# Mutating an antibody Fv against a DUF5666 domain-containing protein

Target, a DUF5666 domain-containing protein from Pseudomonadota: MNSKIWHGLGAAGLALVLGASAALAQQPQMMRVRGTIEKVDGNTLTVKARDGVNLTIKTTDTVRVLGLAKASLADIGVDSYIGVTAMPQPDGSQKAVAIHIFTPQQRGVAEGHRPWDLQPNSTMTNAAVGSKVAAAEGNVLMMKYKGGEKKVVVTPQTSIVKVVPGEKSEIKAGAKIIIMGAAKQPDGTLQAAALYVGKDGITPPM

Starting Fv: VH: EVQLQQSGAELVKPGASVKISCKASGYTFTNSKMNWVKQSRGKSLEWIGYINTNTDEINYNQRFKGKATLTVDKSSSTAYIQLNSLTSEDSAVYYCARLIIQEVGLNEYWGQGTSVTVSS VL: DIVMTQTTSSLSASLGDRVTISCRASQDIDYNVNWYQQKPDGTVKLLLYYAKQLDSGVPSRFSGSGSGTDYSLTISNLEPEDIATYYCQQYKSLTRTFGGGTKLEIK

Structure prediction before any mutation:
């Protein structure tokens, strides 16, 4: 329970500070990290980010590891839950740069459409596939989420991966990783409860 | 710590309906799948369905369509299962199980179970 | 529906033993299987998800293995608190299904 926000009278000053601000300002800032592990020292990782900057990432003994394995458009069917990194097109469609196929258990993760940070103007759409239609230039996926839908064009250049089991032993120097949300700590380090590791030398494409 | 508190045991007559509650505490109620599971005496666990507390998406086991209705009340952080047209075959313990939707990993918490006895 | 079969309905073993509980799916489930422990008092707990990932707080003597249609839960160094019934559950399909359970007793 953390629903003991009490009416008592503490509300006056605390509501000012704890109400809106506490939900936003006192929560750790979450950062996405893409990079290569340079060094592992117990539960402390040194990760070289895409811009060459080294980041210190703290984990725990219970850190969760999933893999990203190469997949193909054939692995995407109606009702698959996927994440699509895409570039918006003038006709309103989304041209897929990368697709990651979630496990069925992950269905519902971050459902919707939003700006993304893979490259300038990229987007991320997480949704179930409503239809898959072959076209002359590649397949079209219709994705529907609460509040909207997106037409996604998949090309031969689209990188497709799927989530697979990972092992804690894969957290080692040379591993290519993405951490979807690392918590920024006051001392400047980042804390991660989970990460994806690219299988067979794959750089996570999303 | 996340806790799920289910409503108390029910003794009901055939043909009646019953509504079991499952109140969540500890974490924000939204962004989860609330699952319901049946276990008859001496038997295995049987999945009834889930309701997504954010999107309202519901998925039923086909065997329970028409028997069970899943709902949520977001303002009270409570999920419900209503069982209709009860027969002796509906006598069982009913569990709620909350799966937190998250990118990597799994957090799943179970209620204590609610015994339903249908007797003529 | 995908049928999950645990052919062994009950097992007896000695403290300290290594025990393996098997589960077979009627079709390829691509690691989409959880393992649950149900204590005699009815309490249900997730042990492993995604075939072999330990849930938080689960002792390392529990492990999972397998692929395709065949999956296993292994308990090394059996302890008294491991008296329980163990269920596999697939979630490859939207309709989730459990195995019949394997009751573990200590000799």
């Amino acid at each position: 329970m953390n629903s003991k926000i009490w009416h008592g009278l503490g509300a006056a000053g605390l509501a000012l500070v704890l109400g809106a601000s506490a939900a936003l300002a006192q929560q750790p800032q979450m950062m996405r990290v893409r990079g290569t592990i340079e060094k592992v020292d117990g539960n402390t990782l040194t990760v070289k980010a895409r811009d060459g900057v080294n980041l210190t990432i703290k984990t725990t003994d219970t850190v969760r590891v999933l893999g990203l394995a190469k997949a193909s458009l054939a692995d995407i069917g109606v009702d698959s839950y996927i994440g699509v990194t895409a570039m918006p097109q003038p006709d309103g469609s989304q041209k897929a740069v990368a697709i990651h196929i979630f496990t069925p258990q992950q269905r519902g993760v971050a459902e919707g459409h939003r700006p993304w940070d893979l490259q300038p103007n990229s987007t991320m759409t997480n949704a179930a596939v409503g239809s898959k239609v072959a076209a002359a230039e590649g397949n079209v996926l219709m994705m529907k989420y609460k509040g909207g839908e997106k037409k996604v064009v998949v090309t031969p250049q689209t990188s497709i991966v799927k989530v697979v089991p990972g092992e804690k032993s894969e957290i080692k120097a040379g591993a290519k990783i993405i951490i979807m949300g690392a918590a920024k700590q006051p001392d400047g380090t980042l804390q991660a409860a989970a990460l994806y590791v690219g299988k067979d030398g794959i750089t996570p494409p999303m | 710590e996340v806790q799920l508190q289910q409503s108390g045991a029910e003794l009901v007559k055939p043909g009646a309906s019953v509504k079991i509650s499952c109140k969540a505490s500890g974490y924000t109620f939204t962004n989860s799948k609330m699952n319901w599971v049946k276990q008859s005496r001496g038997k295995s666990l049987e999945w009834i369905g889930y309701i997504n507390t954010n999107t309202d998406e519901i998925n039923y086991n086909q065997r329970f369509k028409g028997k069970a209705t899943l709902t949520v009340d977001k303002s009270s952080s409570t999920a419900y299962i209503q069982l209709n047209s009860l027969t002796s075959e509906d006598s069982a313990v009913y569990y709620c199980a909350r799966l937190i939707i998250q990118e990597v990993g799994l957090n799943e918490y179970w209620g204590q179970g609610t015994s339903v006895t249908v007797s003529s | 529906d995908i049928v999950m079969t645990q052919t062994t309905s009950s097992l007896s073993a000695s403290l300290g033993d290594r025990v393996t509980i098997s589960c077979r799916a009627s079709q390829d489930i691509d690691y989409n299987v959880n393992w649950y422990q149900q204590k005699p008092d009815g309490t249900v707990k997730l042990l492993l998800y995604y075939a072999k990932q330990l849930d938080s707080g689960v002792p390392s003597r529990f492990s999972g293995s397998g692929s395709g249609t065949d999956y296993s839960l292994t308990i090394s160094n059996l302890e008294p608190e491991d008296i329980a019934t163990y269920y596999c559950q697939q979630y490859k399909s939207l309709t989730r299904t459990f195995g019949g359970g394997t009751k573990l007793e200590i000799k």

Numbering is sequential along each chain. Antibody residues are marked VH or VL, and unmarked residues are the target's. All structures and outcomes here are computed, with nothing measured at the bench.

The site combines a short helix, Pro104 to Gln106, with nearby loops and strands. In the starting design, CDR-H3 reaches across Gln105, Val109 and a strand surface around Leu66 and Tyr196. CDR-L2 covers Val163 to Glu167, and VH Glu57 forms a salt bridge with Arg107. Each variant is compared with the parent, meaning the best design so far.

## 1. VH Q102E and V104T

In simulations of the complex, the VH Q102E/V104T variant binds far less favorably than the parent. In CDR-H3, VH Val104 packs against Arg64, Leu66, Ala194 and Tyr196, while VH Gln102 only grazes Gln106 and Val109. Threonine puts a hydroxyl into a largely nonpolar contact, a plausible cost, but the variant has no reliable pose and the added charge could also matter.

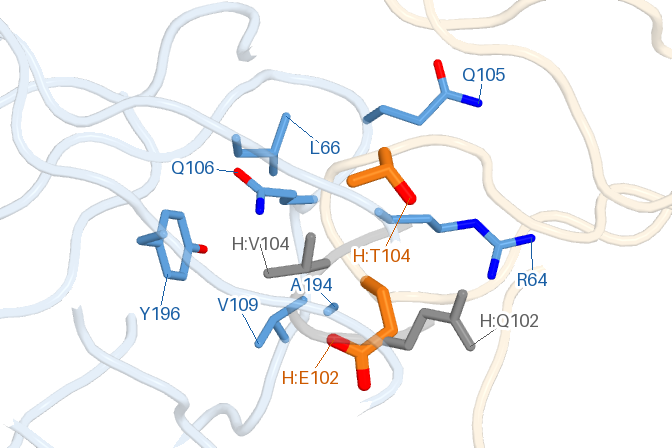
VH Q102E and V104T laid onto the parent's pose near Arg64, Leu66, Val109 and Tyr196, with old side chains gray, new ones orange and target residues blue. In every panel, a dashed line is a polar contact in that particular model; the description keeps to bonds found in a majority of the models.

## 2. VL N32F and Q53L

My read on VL N32F with Q53L is a probable large loss in predicted affinity. VL Asn32 in CDR-L1 rests on Pro104, and VL Gln53 in CDR-L2 hydrogen-bonds to the Gly166 backbone. Leucine's side chain cannot make that bond, and phenylalanine may crowd the helix. With no dependable pose, both explanations remain inferences.

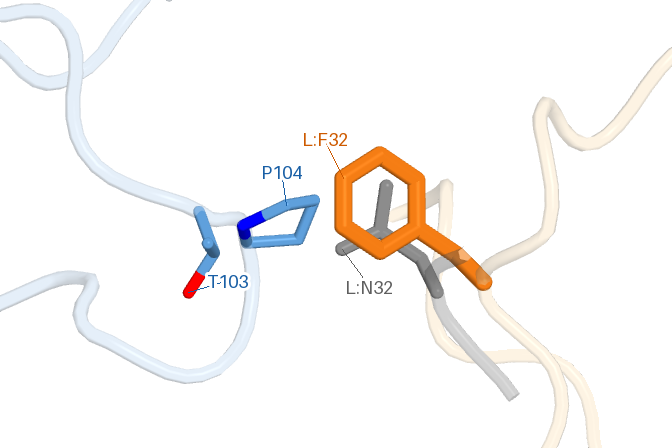
VL N32F beside Thr103 and Pro104.

## 3. VH G105I

With VH G105I, the predicted interaction is undermined. VH Gly105 in CDR-H3 makes only glancing contact with Arg64. Isoleucine adds bulk and restricts the backbone, but the model cannot place this variant with confidence, so the contacts leave the loss unexplained.

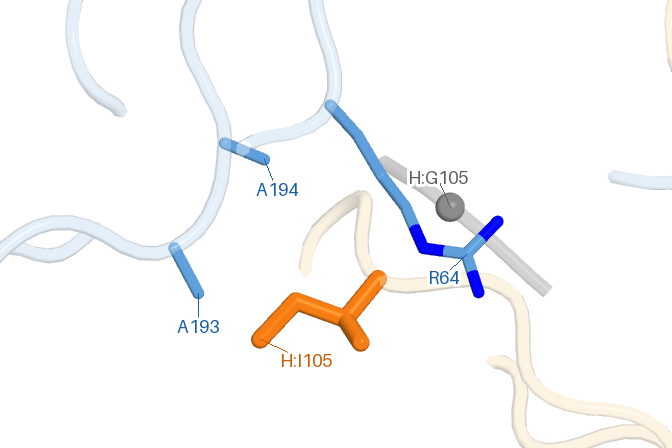
VH G105I near Arg64, Ala193 and Ala194.

## 4. VL N34M

The VL N34M variant binds far less favorably than the parent in simulations. VL Asn34, at the end of CDR-L1, sits just within reach of Gln105. A longer, nonpolar side chain may fit poorly beside that amide, though there is no trustworthy pose to check.

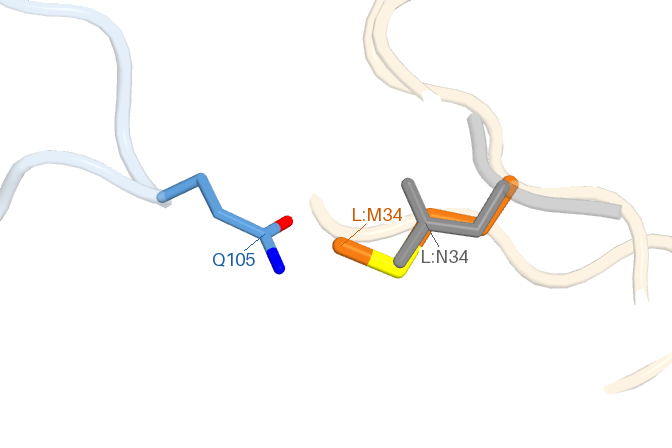
VL N34M laid onto the parent's pose beside Gln105.

## 5. VL L94R

I read VL L94R as a probable gain in modelled affinity. VL Leu94 in CDR-L3 hardly reaches Asp79, whereas arginine forms a salt bridge with it and packs along Arg107. The new contacts seem to outweigh repulsion between the neighboring arginines. This variant becomes the parent.

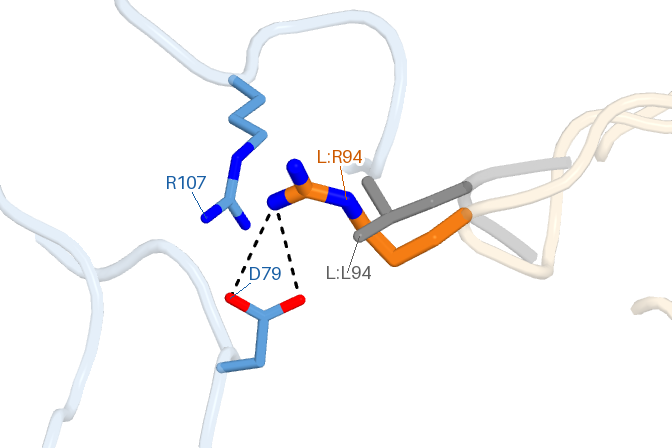
VL L94R with Asp79 and Arg107.

## 6. VL A51L

VL A51L weakens the predicted interaction. VL Ala51 in CDR-L2 has no lasting contact with the target, while leucine packs on Pro165. VL Lys52 also gains packing on Glu167, and VL Gln53 a hydrogen bond to the Val65 backbone. These additions do not explain the loss, and the parent stays.

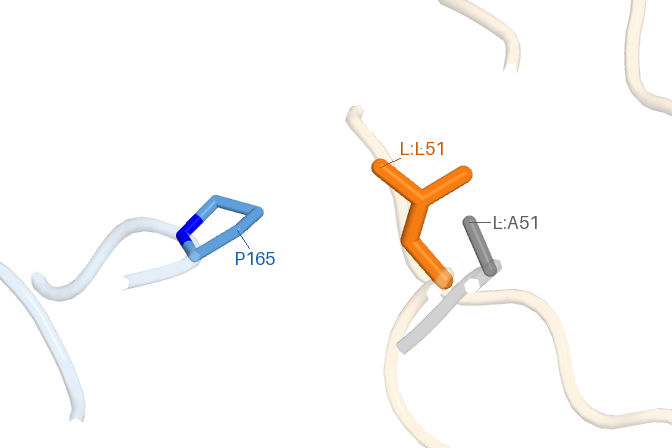
VL A51L next to Pro165.

## 7. VH Q102E and V104I

In the simulated complex, VH Q102E with V104I binds far less favorably than the parent, and no clear pose emerges. In this parent, VH Val104 packs on Ala194 and VH Gln102 skims Val109. Isoleucine keeps the nonpolar character but may be too large. Since Q102E accompanies both substitutions of VH Val104, neither loss can be assigned to the valine position alone.

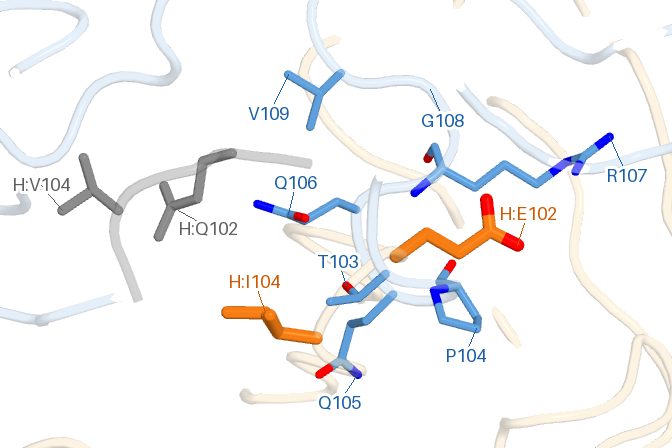
VH Q102E and V104I laid onto the parent's pose near target residues Thr103 to Val109.

## 8. VH Q102T and G105P, VL R94L

My read on VH Q102T and G105P with VL R94L is that predicted affinity probably falls sharply. Returning to leucine gives up the Asp79 salt bridge and the Arg107 packing. VH Gln102 and VH Gly105 only brush Val109 and Arg64, respectively, but their replacements could reshape CDR-H3. The pose is too uncertain to separate these effects.

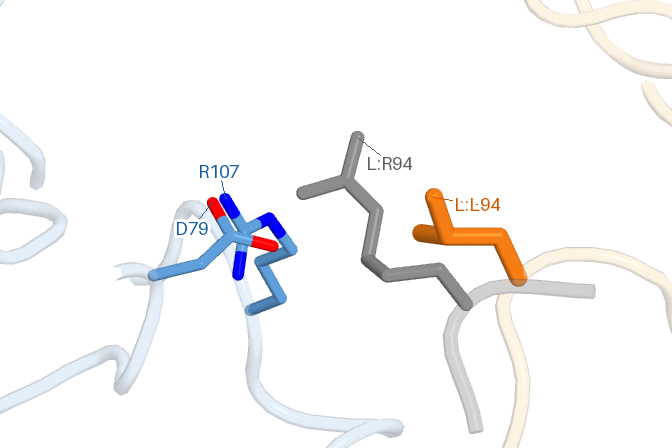
VL R94L beside Asp79 and Arg107.

## 9. VH F29S and G105I, VL R96Y

With VH F29S, VH G105I and VL R96Y, the predicted interaction is greatly reinforced. Where glycine only grazes Arg64, VH Ile105 packs on Arg64, Ala193 and Ala194, surfaces that suit an aliphatic side chain. VH position 29 in CDR-H1 has no steady target contact before or after. In CDR-L3, VL Tyr96 gives up the arginine's faint contact with Gln105. Elsewhere, VL Gln53 gains a hydrogen bond to the Val65 backbone.

G105I alone is unfavorable in the starting design, so its value may depend on the other mutations or on VL Arg94. All three mutations enter the parent.

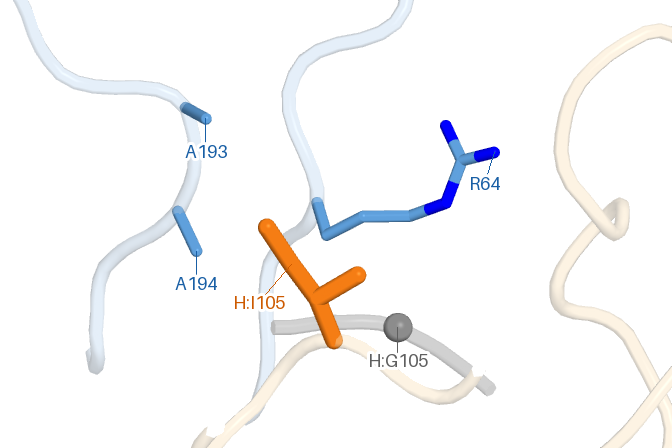
VH G105I with Arg64, Ala193 and Ala194.

## 10. VH L106I, VL N34H and D55N

Simulations have the VH L106I, VL N34H and VL D55N variant binding less favorably than the parent. VH Ile106 in CDR-H3 keeps leucine's packing on Gln105. VL His34 gains a hydrogen bond to Gln105 while VL Tyr91 loses its own, which suggests a mere exchange of partners. VL Asn55 in CDR-L2 stays marginally in touch with Arg64 but lacks aspartate's complementary charge. No single cause stands out.

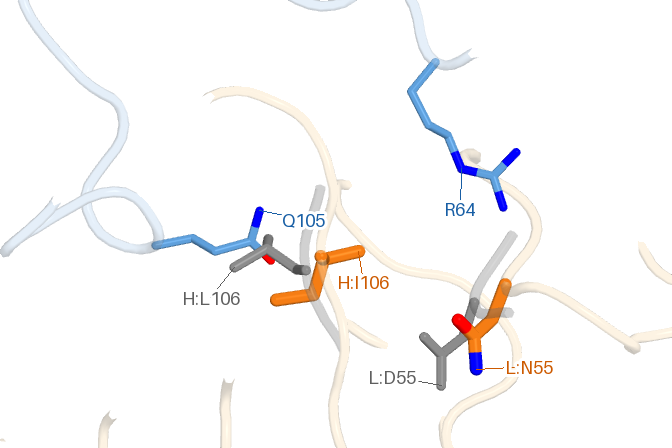
VH L106I and VL D55N with Gln105 and Arg64.

## 11. VL A51L and Y91H

I read VL A51L with Y91H as a likely gain in predicted affinity. VL Leu51 again adds packing on Pro165. In CDR-L3, the smaller VL His91 preserves tyrosine's hydrogen bond and packing with Gln105. VH Glu103 gains packing on Phe102 and VL Gln53 on Leu66, while VL Tyr49 loses its hydrogen bond to Arg64.

A51L alone is unfavorable in an earlier parent, so the gain may come from histidine, the pairing or the changed background. Both mutations carry forward.

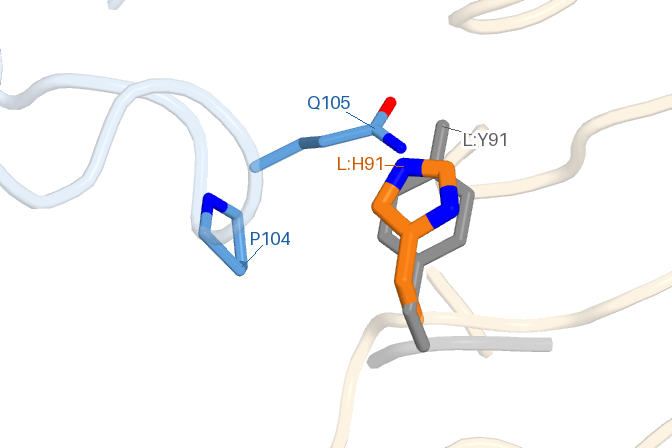
VL Y91H beside Pro104 and Gln105.

## 12. VH L99S and VL R94E

With VH L99S and VL R94E, the predicted interaction is essentially undisturbed. Serine in CDR-H3 loses leucine's packing on Gln105, and VL Glu94 loses the contacts with Asp79 and Arg107. VH Asn31 also gives up its hydrogen bond to the Gly108 backbone. New packing of VH Glu57 on Arg107 may partly compensate. The parent stays, although its Asp79 salt bridge appears dispensable here.

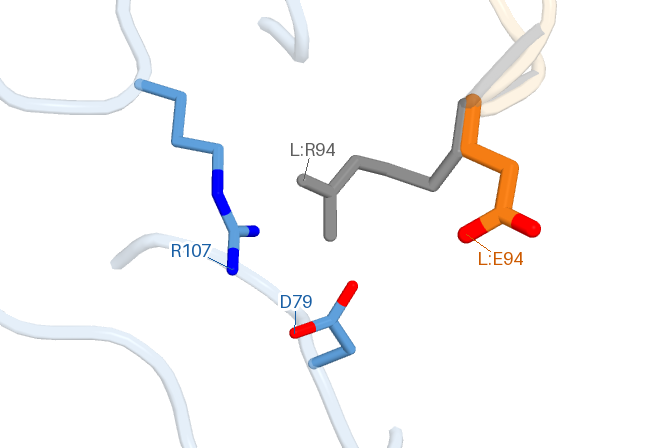
VL R94E near Asp79 and Arg107.

## 13. VH E103N and VL R94N

In simulations, VH E103N with VL R94N binds about as favorably as the parent, which is retained. VH Asn103 in CDR-H3 loses the Phe102 contact but keeps packing on Val109 and Tyr196, a hydrogen bond to Tyr196 and a backbone hydrogen bond to Gln106. A neutral polar group therefore seems sufficient. VL Asn94 scarcely reaches Asp79, and VH Glu57 again packs on Arg107.

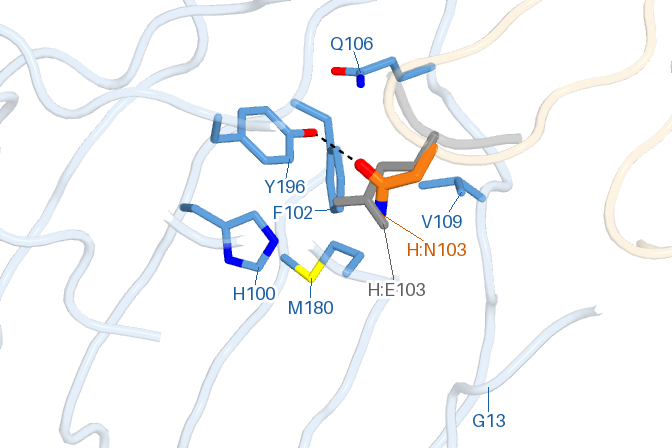
VH E103N among Phe102, Gln106, Val109 and Tyr196.

## 14. VH I101E

My read on VH I101E is probably no real difference in modelled affinity. This CDR-H3 side chain trades packing on Val109 for packing on the more polar Gln106. VH Glu103 loses its Phe102 and Gln106 contacts, and VH Asn31 its bond to Gly108. A salt bridge from VL Asp30 to Lys162 and packing of VH Glu57 on Arg107 may offset those losses. The parent is unchanged.

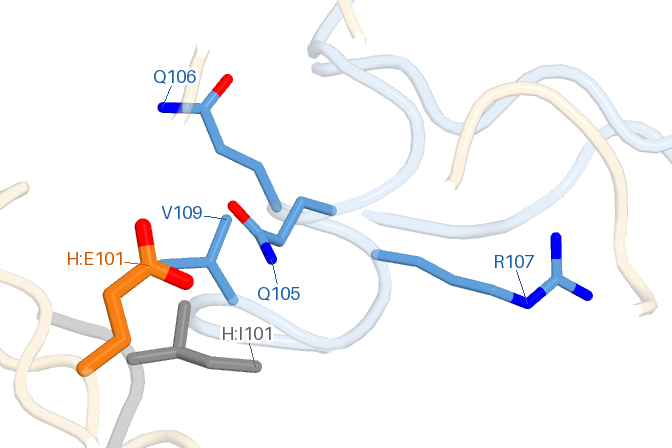
VH I101E near Gln105, Gln106, Arg107 and Val109.

## 15. VH Q102E and I105P

VH Q102E with I105P leaves the predicted interaction about level. VH Glu102 just brushes Val109, where glutamine has no steady contact. VH Pro105 packs on Gln106 in place of Arg64, Ala193 and Ala194. Arg64 instead takes a salt bridge from VL Asp55 and a backbone hydrogen bond from VH Leu106, which leaves Gln105. Polar contacts may thus replace the lost packing, and Q102E is tolerable in this setting. The parent stands.

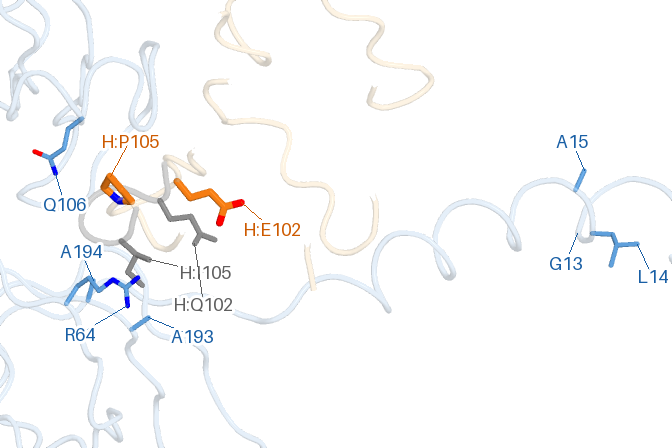
VH Q102E and I105P near Arg64, Gln106, Ala193 and Ala194.

## The resulting design and what the target favors

The best design is variant 11, carrying VH F29S and G105I with VL A51L, Y91H, L94R and R96Y. It has a confidently modelled interface and is predicted to bind far better than the starting Fv.

Final Fv: VH: EVQLQQSGAELVKPGASVKISCKASGYTSTNSKMNWVKQSRGKSLEWIGYINTNTDEINYNQRFKGKATLTVDKSSSTAYIQLNSLTSEDSAVYYCARLIIQEVILNEYWGQGTSVTVSS VL: DIVMTQTTSSLSASLGDRVTISCRASQDIDYNVNWYQQKPDGTVKLLLYYLKQLDSGVPSRFSGSGSGTDYSLTISNLEPEDIATYYCQQHKSRTYTFGGGTKLEIK

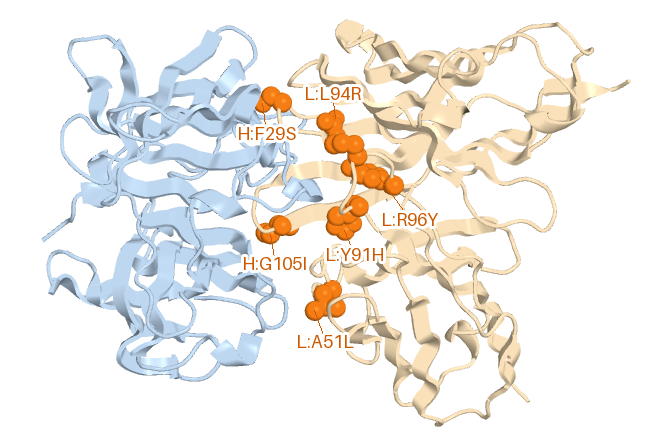
The final complex, with the target pale blue, the binder pale orange and side chains that differ from the start as orange spheres.

The predictions favor a CDR-H3 that covers the strand surface around Arg64, Leu66, Ala194 and Tyr196. The best design uses valine at VH 104 and isoleucine at VH 105, although proline at the latter is tolerated alongside Q102E. Tyr196 suits a hydrogen-bonding side chain at VH 103, either glutamate or asparagine.

Around the helix, the favored arrangement has VL His91 packing on and hydrogen-bonding to Gln105, with small polar residues at VL 32 and 34. Along Val163 to Gly166, it combines packing from VL Tyr50 and VL Leu51 with hydrogen bonds from VL Tyr50 and VL Gln53 to the target backbone. Arginine at VL 94 helps early on, apparently through Asp79, but later proves replaceable, as do the nonpolar residues at VH 99 and 101.

The predictions argue against methionine at VL 34, against large nonpolar residues at VL 32 and 53 together, and against replacing VH Val104 with threonine or isoleucine alongside Q102E. They also caution against judging a mutation by added contacts alone: VH G105I and VL A51L each lower predicted affinity when tried singly, yet both belong to the best design.